# Side-chain replacements in a minibinder for a Burkholderia transcriptional regulator

The target was a two-component transcriptional regulator of the winged helix family from Burkholderia, possibly represented by only part of the protein.

Target sequence: MTAAHPDYASAMRIAVLEDNTAQAKVLATWIENAGYHAVVKDDGDRFLELVEHEKFDMLLLDWDVPGTPGIDVLKRVRARLQYALPIVMITQYDDARDIVHGLDQGADDYIVKPLEERVLLARIAAQLRKYYPKLQTPERLVCGDYVLDPASFRVTWRGDEQPKLQQREFDLAYCLFKNVGSIVKKDVLRRFTEAEQDETVSSLKDESDALKAELDALDVEDDQRRKRSAYLMARIKELDALLAERKRDLGRKQDVLLATYISRLRSKLQLRAQKSGMVITTVYSYGYRLERASDSAR

Starting minibinder: MSEYERRFERAFERALDSDDDDEDDVLDLEDEFVRALAEGSEEGELDEAIDRVRELYEQADPGKRSLRRALENILDMLD

The predicted pose of the binder on its target:
């Protein structure tokens, strides 16, 4: 039931190796209009650095690029990455030997230039379905008089386009509408509004973990080592208390932020008993539920 | 008193004066509180907001179950 990909509306990330600036812009535009996120590099060495430090769902590799050529990028990625992903080669060459060579080195597909948008996107979609069969492109959702279109982030009610939603607002709405009648827990909903990881939490956790490792390694044969052990235990306790306090503060801020997004959805989508008849209700201590107003009265 | 605080207070009065637990009045109360908090989110103002919500909870008739639930939900968010 739970998808392996953390959320349905999170854009799949496609890394593109292409050194022609005009073509790279066209590719990125097509990919992003299709609902994916594109990251482009124009040099094979920079591309390798990117994929070693960021996780992607798919790679598109032009054969001829500066630095490490595309075919060698393919070889290195297949040898080094700990996870499998679709890799599609793009080239102006249609020689069968080149195509066979690319496929033998681990490419999943091979596209000969000139590129056409529909063909490219169809091959991207086919590879993503093949590699991620349990992760599907979010579909248009119909819920009562509401229609939510994830391709455009648009919502209509009785055919009337509602105010535009930011991507995070749409993703939150889609989640609630997909689960109409059911409570969605705050932990799930926070993922749509969540900011990047807090540096203070990371720093405190890292320091505490380092001291715990030192404590585990101590041999307490003398008074000096016993004093060090006592110091470490006291410091770890202090750091863990600070960490817990910081996490509580961040949790509160996240709950307020989520409530702000819920308020925006209520306003933009007419989620009131006296308007659309659908409401988002707060479920004490758990989360939120989209439901008909008549059902919430029970 | 700020505009958002006035709006919150008016939303509370509407919910209190309603014949039954009007759900839209309760949702308005939740939304206006979030707006008021965003406007006054400085040190010390959170404690005052908490105290005010607790005060309003004491004023709410036990028969106003949805209103009391909304105030509990607000306090839960602040805790």
């Amino acid at each position: 039931m739970t998808a392996a990909h953390p959320d349905y509306a999170s854009a799949m990330r496609i890394a593109v190796l292409e050194d022609n600036t005009a073509q790279a812009k066209v590719l990125a535009t097509w990919i992003e209009n299709a609902g994916y996120h594109a990251v482009v590099k124009d040099d094979g060495d920079r591309f390798l650095e990117l994929v070693e430090h960021e996780k992607f769902d798919m790679l598109l590799l032009d054969w001829d690029v500066p630095g490490t050529p595309g075919i060698d990028v393919l070889k290195r990625v297949r040898a080094r990455l700990q996870y499998a992903l679709p890799i599609v080669m793009i080239t102006q060459y249609d020689d069968a030997r080149d195509i066979v060579h690319g496929l033998d080195q681990g490419a999943d597909d091979y596209i000969v230039k000139p590129l056409e948008e529909r063909v490219l996107l169809a091959r991207i979609a086919a590879q993503l379905r093949k590699y991620y069969p349990k992760l599907q492109t979010p579909e248009r959702l119909v819920c009562g008089d509401y229609v939510l279109d994830p391709a455009s982030f648009r919502v209509t009610w009785r055919g009337d386009e509602q105010p535009k939603l930011q991507q995070r607002e749409f993703d939150l709405a889609y989640c609630l509408f997909k689960n109409v009648g059911s409570i969605v827990k705050k932990d799930v909903l926070r993922r749509f509004t969540e900011a990047e990881q807090d540096e203070t939490v990371s720093s405190l956790k890292d320091e505490s973990d380092a001291l715990k490792a030192e404590l585990d390694a101590l041999d307490v044969e003398d008074d000096q080592r016993r004093k060090r052990s006592a110091y470490l235990m006291a410091r770890i306790k202090e750091l863990d208390a600070l960490l817990a306090e910081r996490k509580r503060d961040l949790g509160r801020k996240q709950d307020v932020l989520l409530a702000t997004y819920i308020s925006r959805l209520r306003s933009k989508l007419q989620l009131r008993a006296q308007k659309s008849g659908m409401v988002i209700t707060t479920v004490y201590s758990y989360g939120y539920r989209l439901e008909r107003a008549s059902d919430s009265a029970r | 008193m700020s505009e958002y605080e006035r709006r919150f207070e008016r939303a509370f009065e509407r919910a209190l004066d309603s014949d039954d637990d009007d759900e839209d009045d309760v949702l308005d109360l939740e939304d206006e509180f979030v707006r008021a908090l965003a406007e006054g989110s400085e040190e010390g103002e959170l404690d005052e907001a908490i105290d005010r919500v607790r005060e309003l909870y004491e004023q709410a008739d036990p028969g106003k179950r949805s209103l009391r639930r909304a105030l509990e939900n607000i306090l839960d968010m602040l805790d």

All structures here were modelled, and every effect on binding is a prediction rather than a measurement.

## Helix 4 near the target's Tyr284

Step 1 paired Glu72Arg with Met77Leu in the binder, and predicted binding did not move. Glu72 had only grazed the target's Tyr284, whereas the longer Arg72 packed against it. Leu77 kept methionine's contact with the target's Ala259 but exchanged Val256 for Asp255. The starting design remained the baseline.

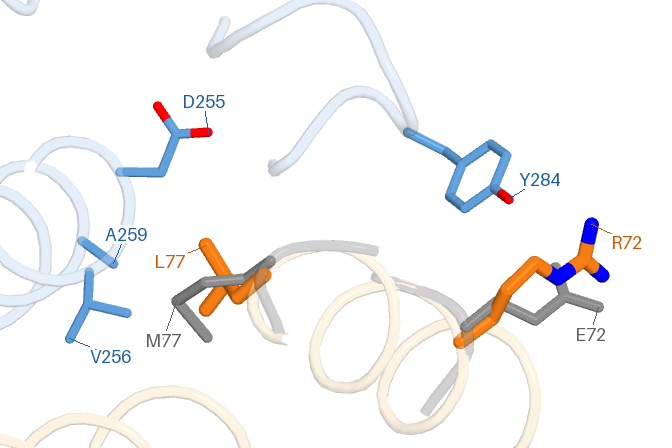
Met77Leu and Glu72Arg are shown with the old side chains in gray, the new ones in orange, and the target's Asp255, Val256, Ala259 and Tyr284 in blue. Only one of the repeated predictions is pictured each time, with dashes for its possible hydrogen bonds; a bond that most other predictions lack is treated as absent in the text.

## Helix 2 along the target's Arg266 and Arg272

For the Asp24Gln and Asp79Tyr variant of step 2, predicted affinity declined sharply. Asp24 had packed against the target's Arg272 and Ala273 and hydrogen-bonded to the backbone of Ala273 and Gln274, while Asp79 had no stable partner. The variant could not be placed reliably on the target. A short carboxylate suits backbone amides, so a longer, neutral glutamine may have spoiled that fit, although Tyr79 could have contributed. Neither replacement was kept.

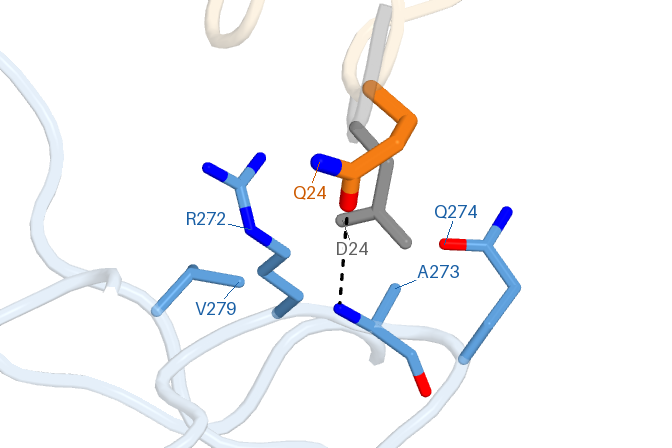
Asp24Gln is shown with the target's Arg272, Ala273, Gln274 and Val279.

Step 3 evaluated Glu23Leu with Glu30Asp, giving a binder predicted to be far looser than the baseline. Glu23 had hydrogen-bonded to the target's Ser296, and Glu30 had joined a salt bridge to the target's Arg266 with a hydrogen bond to Thr282. No dependable binding mode emerged. A leucine side chain cannot hydrogen-bond, and aspartate, though still charged, may have been too short to reach both partners. Both were dropped.

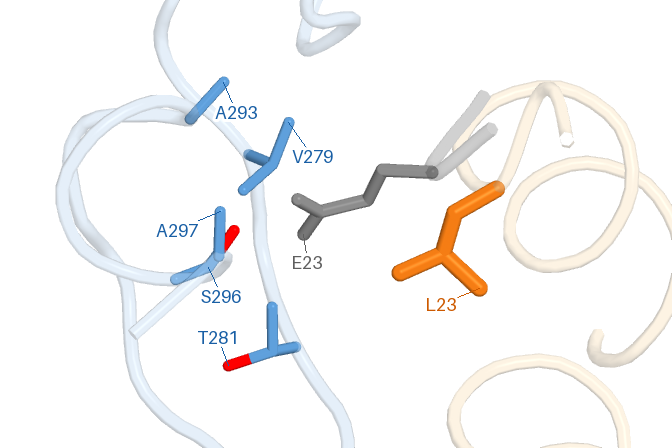
Glu23Leu, laid onto the earlier design's pose, is shown with the target's Val279, Thr281, Ala293, Ser296 and Ala297.

Step 4 took a look at Asp24Trp with Arg35Gln, which severely impaired predicted binding. Arg35 had merely brushed the target's Ser263, so the loss of Asp24's backbone hydrogen bonds was the likelier cause, though the variant's placement was too uncertain to check. Glutamine and tryptophan differ greatly, but both are longer than aspartate and lack its charge. The baseline stood.

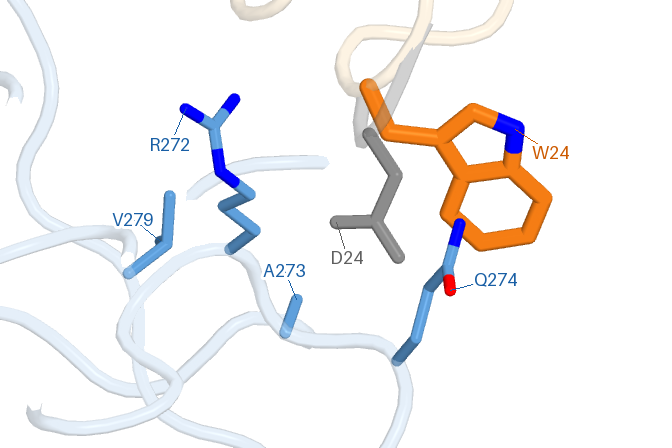
Asp24Trp is shown with the target's Arg272, Ala273, Gln274 and Val279.

For step 5, Glu30Tyr with Glu72Leu, computed affinity fell steeply. Again the model found no convincing placement. Glu72 had hardly engaged the target's Tyr284, whereas tyrosine at position 30 could not reproduce the salt bridge to the target's Arg266. Together with step 3, this suggested that position 30 needed both the charge and the reach of glutamate. The pair was set aside.

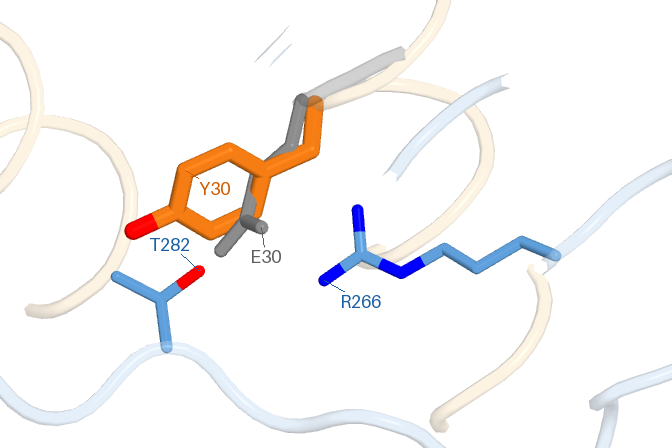
Glu30Tyr, laid onto the earlier design's pose, is shown with the target's Arg266 and Thr282.

Under evaluation in step 6 were Leu27Ala and Val34Ala, and the resulting binder was predicted to be looser than the baseline. Leu27 had packed against the target's Arg272 and Val279, but Ala27 reached only Arg266. Ala34 held on to the target's Ala259 and lost Thr260. Trimming these side chains to methyl groups probably left the interface underfilled, though their shares could not be separated. Neither was retained.

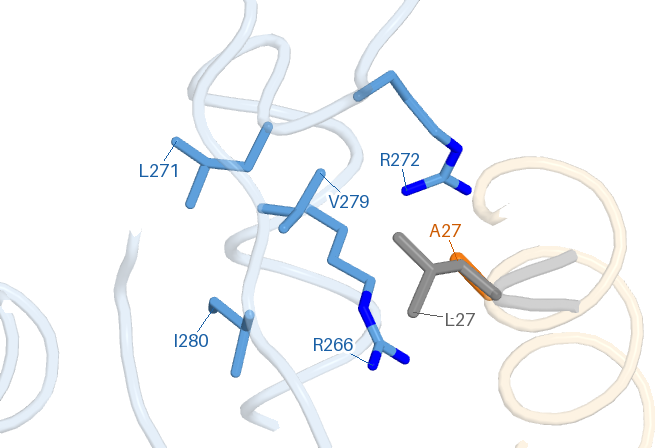
Leu27Ala is shown with the target's Arg266, Leu271, Arg272, Val279 and Ile280.

Step 7 looked at Leu27Ile with Glu72Arg, which improved predicted binding. Ile27 preserved the packing against the target's Arg272 and Val279 and added Arg266. Arg72 made no lasting contact, and the binder's Asp76 lost its hydrogen bond to the backbone of the target's Ser285. Isoleucine's branching may have fitted the nonpolar stems of the arginines better, but an effect of the charge reversal at position 72 could not be excluded. Both replacements entered the baseline.

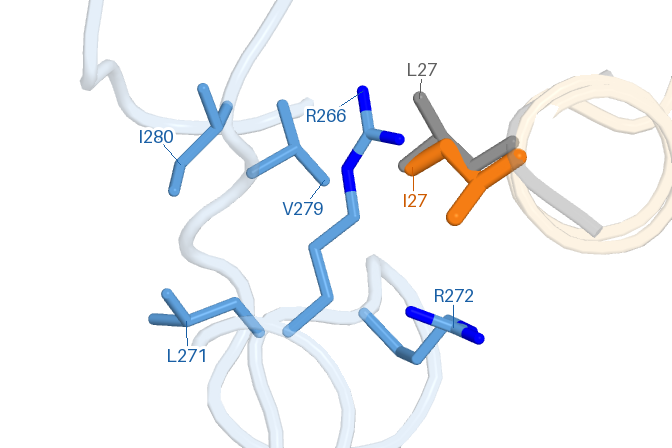
Leu27Ile is shown with the target's Arg266, Leu271, Arg272, Val279 and Ile280.

## The interface edges and the binder's C-terminal end

For the Glu23Lys and Asp47Glu variant of step 8, predicted affinity declined. Glu23, by then only skimming the target's Val279, Thr281 and Ser296, became a lysine that packed on Ser296. On helix 3, Asp47 had formed a salt bridge with the target's Arg252, but Glu47 found no steady partner. The binder's Leu46 also lost its packing on the target's Arg252 and Lys253, and Met77 lost a backbone hydrogen bond to the target's Lys186 while gaining contact with Val256. The longer acid may have unsettled helix 3, or the added positive charge may have suited this basic surface poorly. The baseline was unchanged.

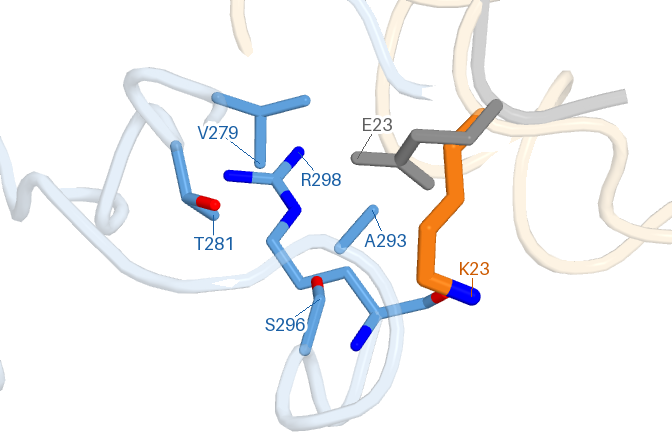
Glu23Lys is shown with the target's Val279, Thr281, Ala293, Ser296 and Arg298.

Step 9 evaluated Asn73His with Leu78Lys, producing a binder predicted to be much looser than the baseline. His73 packed on the target's Thr282 as asparagine had. Leu78 had lightly touched the target's Arg252, Asp255 and Val256, and Lys78 settled on none of them. The binder's Arg72 gained packing on the target's Tyr284, but the links from Leu46, Asp47 and Met77 to the target's Lys253, Arg252 and Lys186, respectively, disappeared. Repulsion between Lys78 and this basic patch was a plausible, unproven cause. Both were discarded.

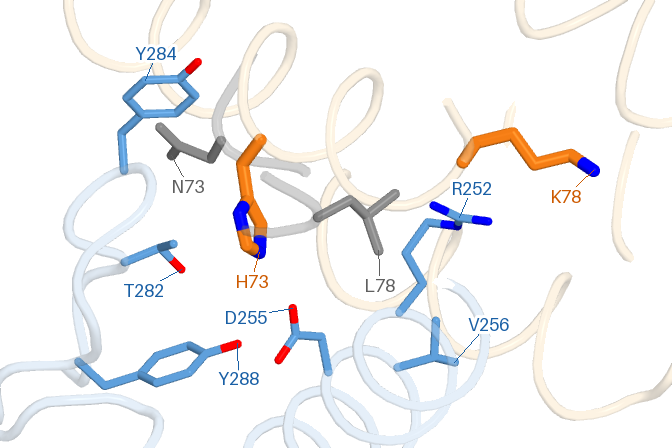
Asn73His and Leu78Lys are shown with the target's Arg252, Asp255, Val256, Thr282, Tyr284 and Tyr288.

Step 10 took a look at Asp76Ser with Met77Leu, which strengthened predicted binding. Ser76 kept the packing on the target's Tyr284 and restored the hydrogen bond to the Ser285 backbone. Leu77 retained the backbone hydrogen bond to the target's Lys186, while its packing moved from Asp255 and Ala259 to Thr282, Ser285 and Tyr288. The binder's Ile50 and Arg72 gained packing on the target's Arg252 and Tyr284, respectively. Leucine had not made this move in step 1, so the smaller, neutral serine may have helped it settle, though Ile27 was also new since then. Both were carried forward.

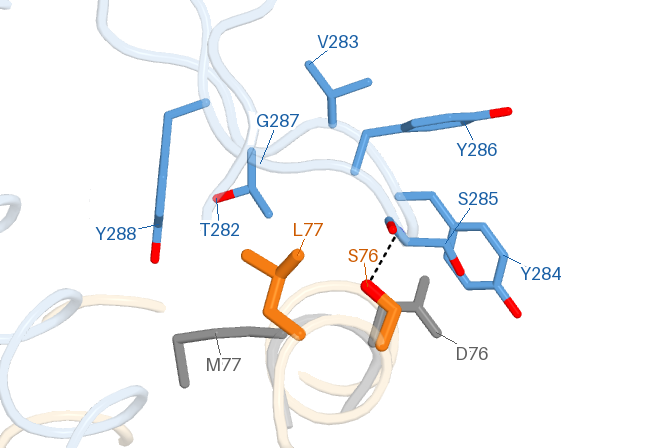
Met77Leu and Asp76Ser are shown with the target's stretch from Thr282 to Tyr288.

## The rim around the target's Arg252, Lys253 and Val279

For step 11, Arg35Leu with Ser41Met, computed affinity held steady. Leu35 gave up arginine's faint contact with the target's Ser263. Ser41 had just reached the target's Lys253, and the longer Met41 packed against both Lys253 and Val256. The added packing brought no net benefit, and the baseline stayed.

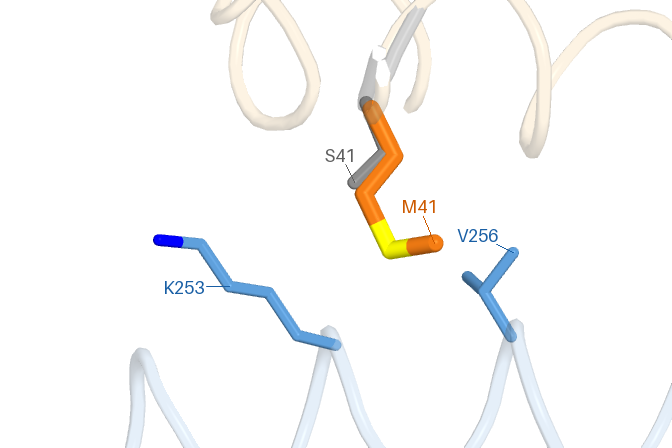
Ser41Met is shown with the target's Lys253 and Val256.

In step 12 it was Ser41Met with Ser66Ala that was evaluated, and the binder was predicted to be about as tight as the baseline. Met41 again packed on the target's Lys253 and Val256, and position 66 had no stable contact as either residue. The binder's Leu77 picked up the target's Tyr286 and Gly287. Methionine thus seemed tolerated at position 41 without being useful, and neither replacement was adopted.

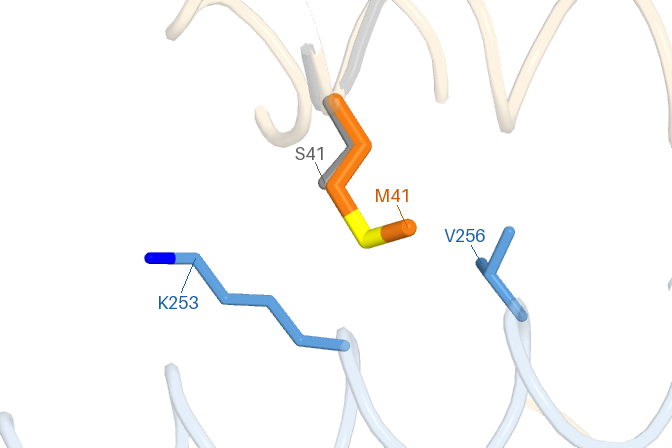
Ser41Met is again shown beside the target's Lys253 and Val256.

Step 13 looked at Glu23Tyr with Leu77Thr, which greatly weakened predicted binding. Tyr23 extended glutamate's packing on the target's Val279 to Thr281, Ala293 and Ser296, and hydrogen-bonded to Ser296. Thr77 kept the backbone hydrogen bond to the target's Lys186 but lost the packing on Thr282, Ser285 and Tyr288, and the binder's Ser76 lost its hydrogen bond to Ser285. Threonine was probably too small and polar for this site, although tyrosine's added contacts did not prove it harmless. The baseline was retained.

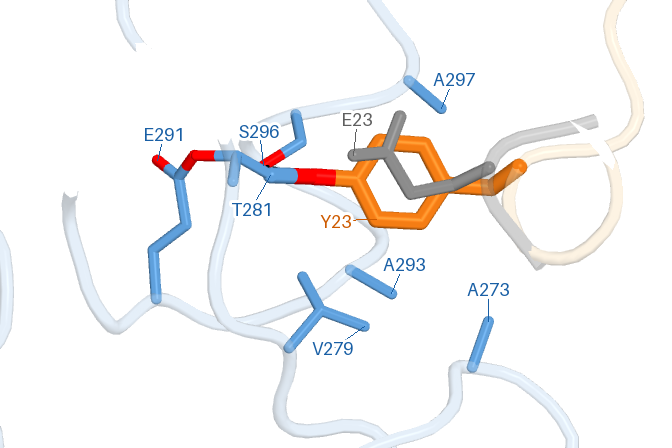
Glu23Tyr is shown with the target's Ala273, Val279, Thr281, Glu291, Ala293, Ser296 and Ala297.

For the Asp47Tyr and Asp79Trp variant of step 14, predicted affinity declined. Asp47 and Asp79 had formed salt bridges with the target's Arg252 and Lys186, despite lying near its like-charged Asp249 and Asp255. Tyr47 instead packed against and hydrogen-bonded to the target's Asp249 and Arg252, and Trp79 packed on Arg252. The salt bridges were apparently worth more than the aromatic contacts and relief from repulsion. Neither replacement was kept.

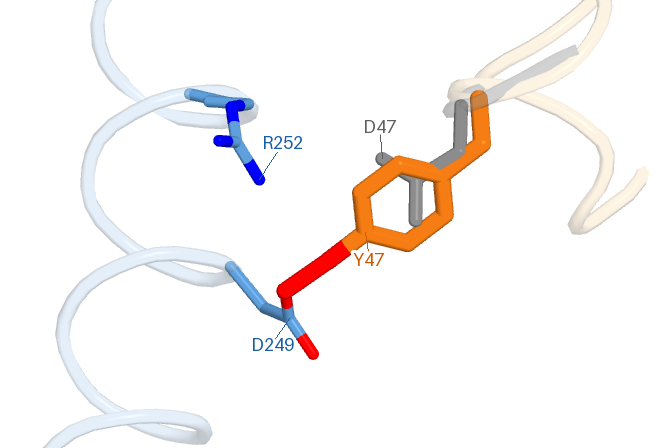
Asp47Tyr is shown with the target's Asp249 and Arg252.

## The whole interface

The best design came from step 10 and carried Leu27Ile, Glu72Arg, Asp76Ser and Met77Leu. It was predicted to bind far better than the start, with a confidently modelled interface.

Final sequence: MSEYERRFERAFERALDSDDDDEDDVIDLEDEFVRALAEGSEEGELDEAIDRVRELYEQADPGKRSLRRALRNILSLLD

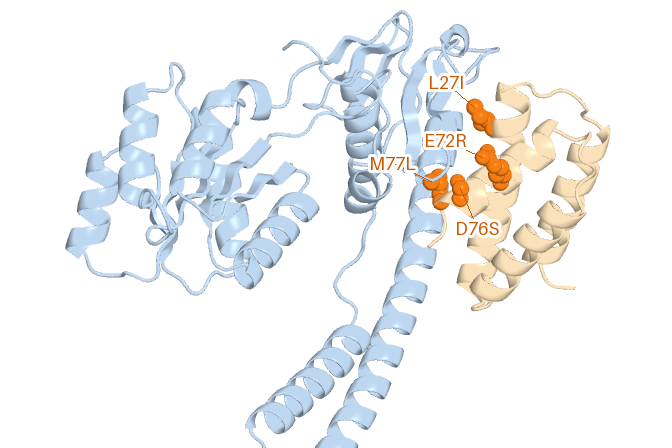
The whole final complex is shown with the target in pale blue, the binder in pale orange, and side chains that differ from the start as orange spheres.

The predictions favored acids of the right length facing this basic target. On helix 2 of the binder, Asp24 met the backbone of the target's Ala273 and Gln274, while Asp28, Glu30 and Asp31 engaged the target's Arg266 and Arg272. Further along, Asp47 and Asp79 paired with the target's Arg252 and Lys186.

Between these charges, the models favored aliphatic side chains: isoleucine at 27, valine at 34 and leucine at 77, supported by Leu37, Leu46 and Ile50. A small, polar residue at 76 suited the target's Ser285 backbone, with Arg72 lying against the target's Tyr284. Positions 35, 41 and 66 appeared tolerant.

Because replacements came in pairs, the cautions are inferences. The predictions disfavored replacing the acids at 23, 24, 30, 47 and 79, shrinking the side chains at 27, 34 and 77, and putting lysine at 78. Extra contacts at the rim did not by themselves signal better predicted binding.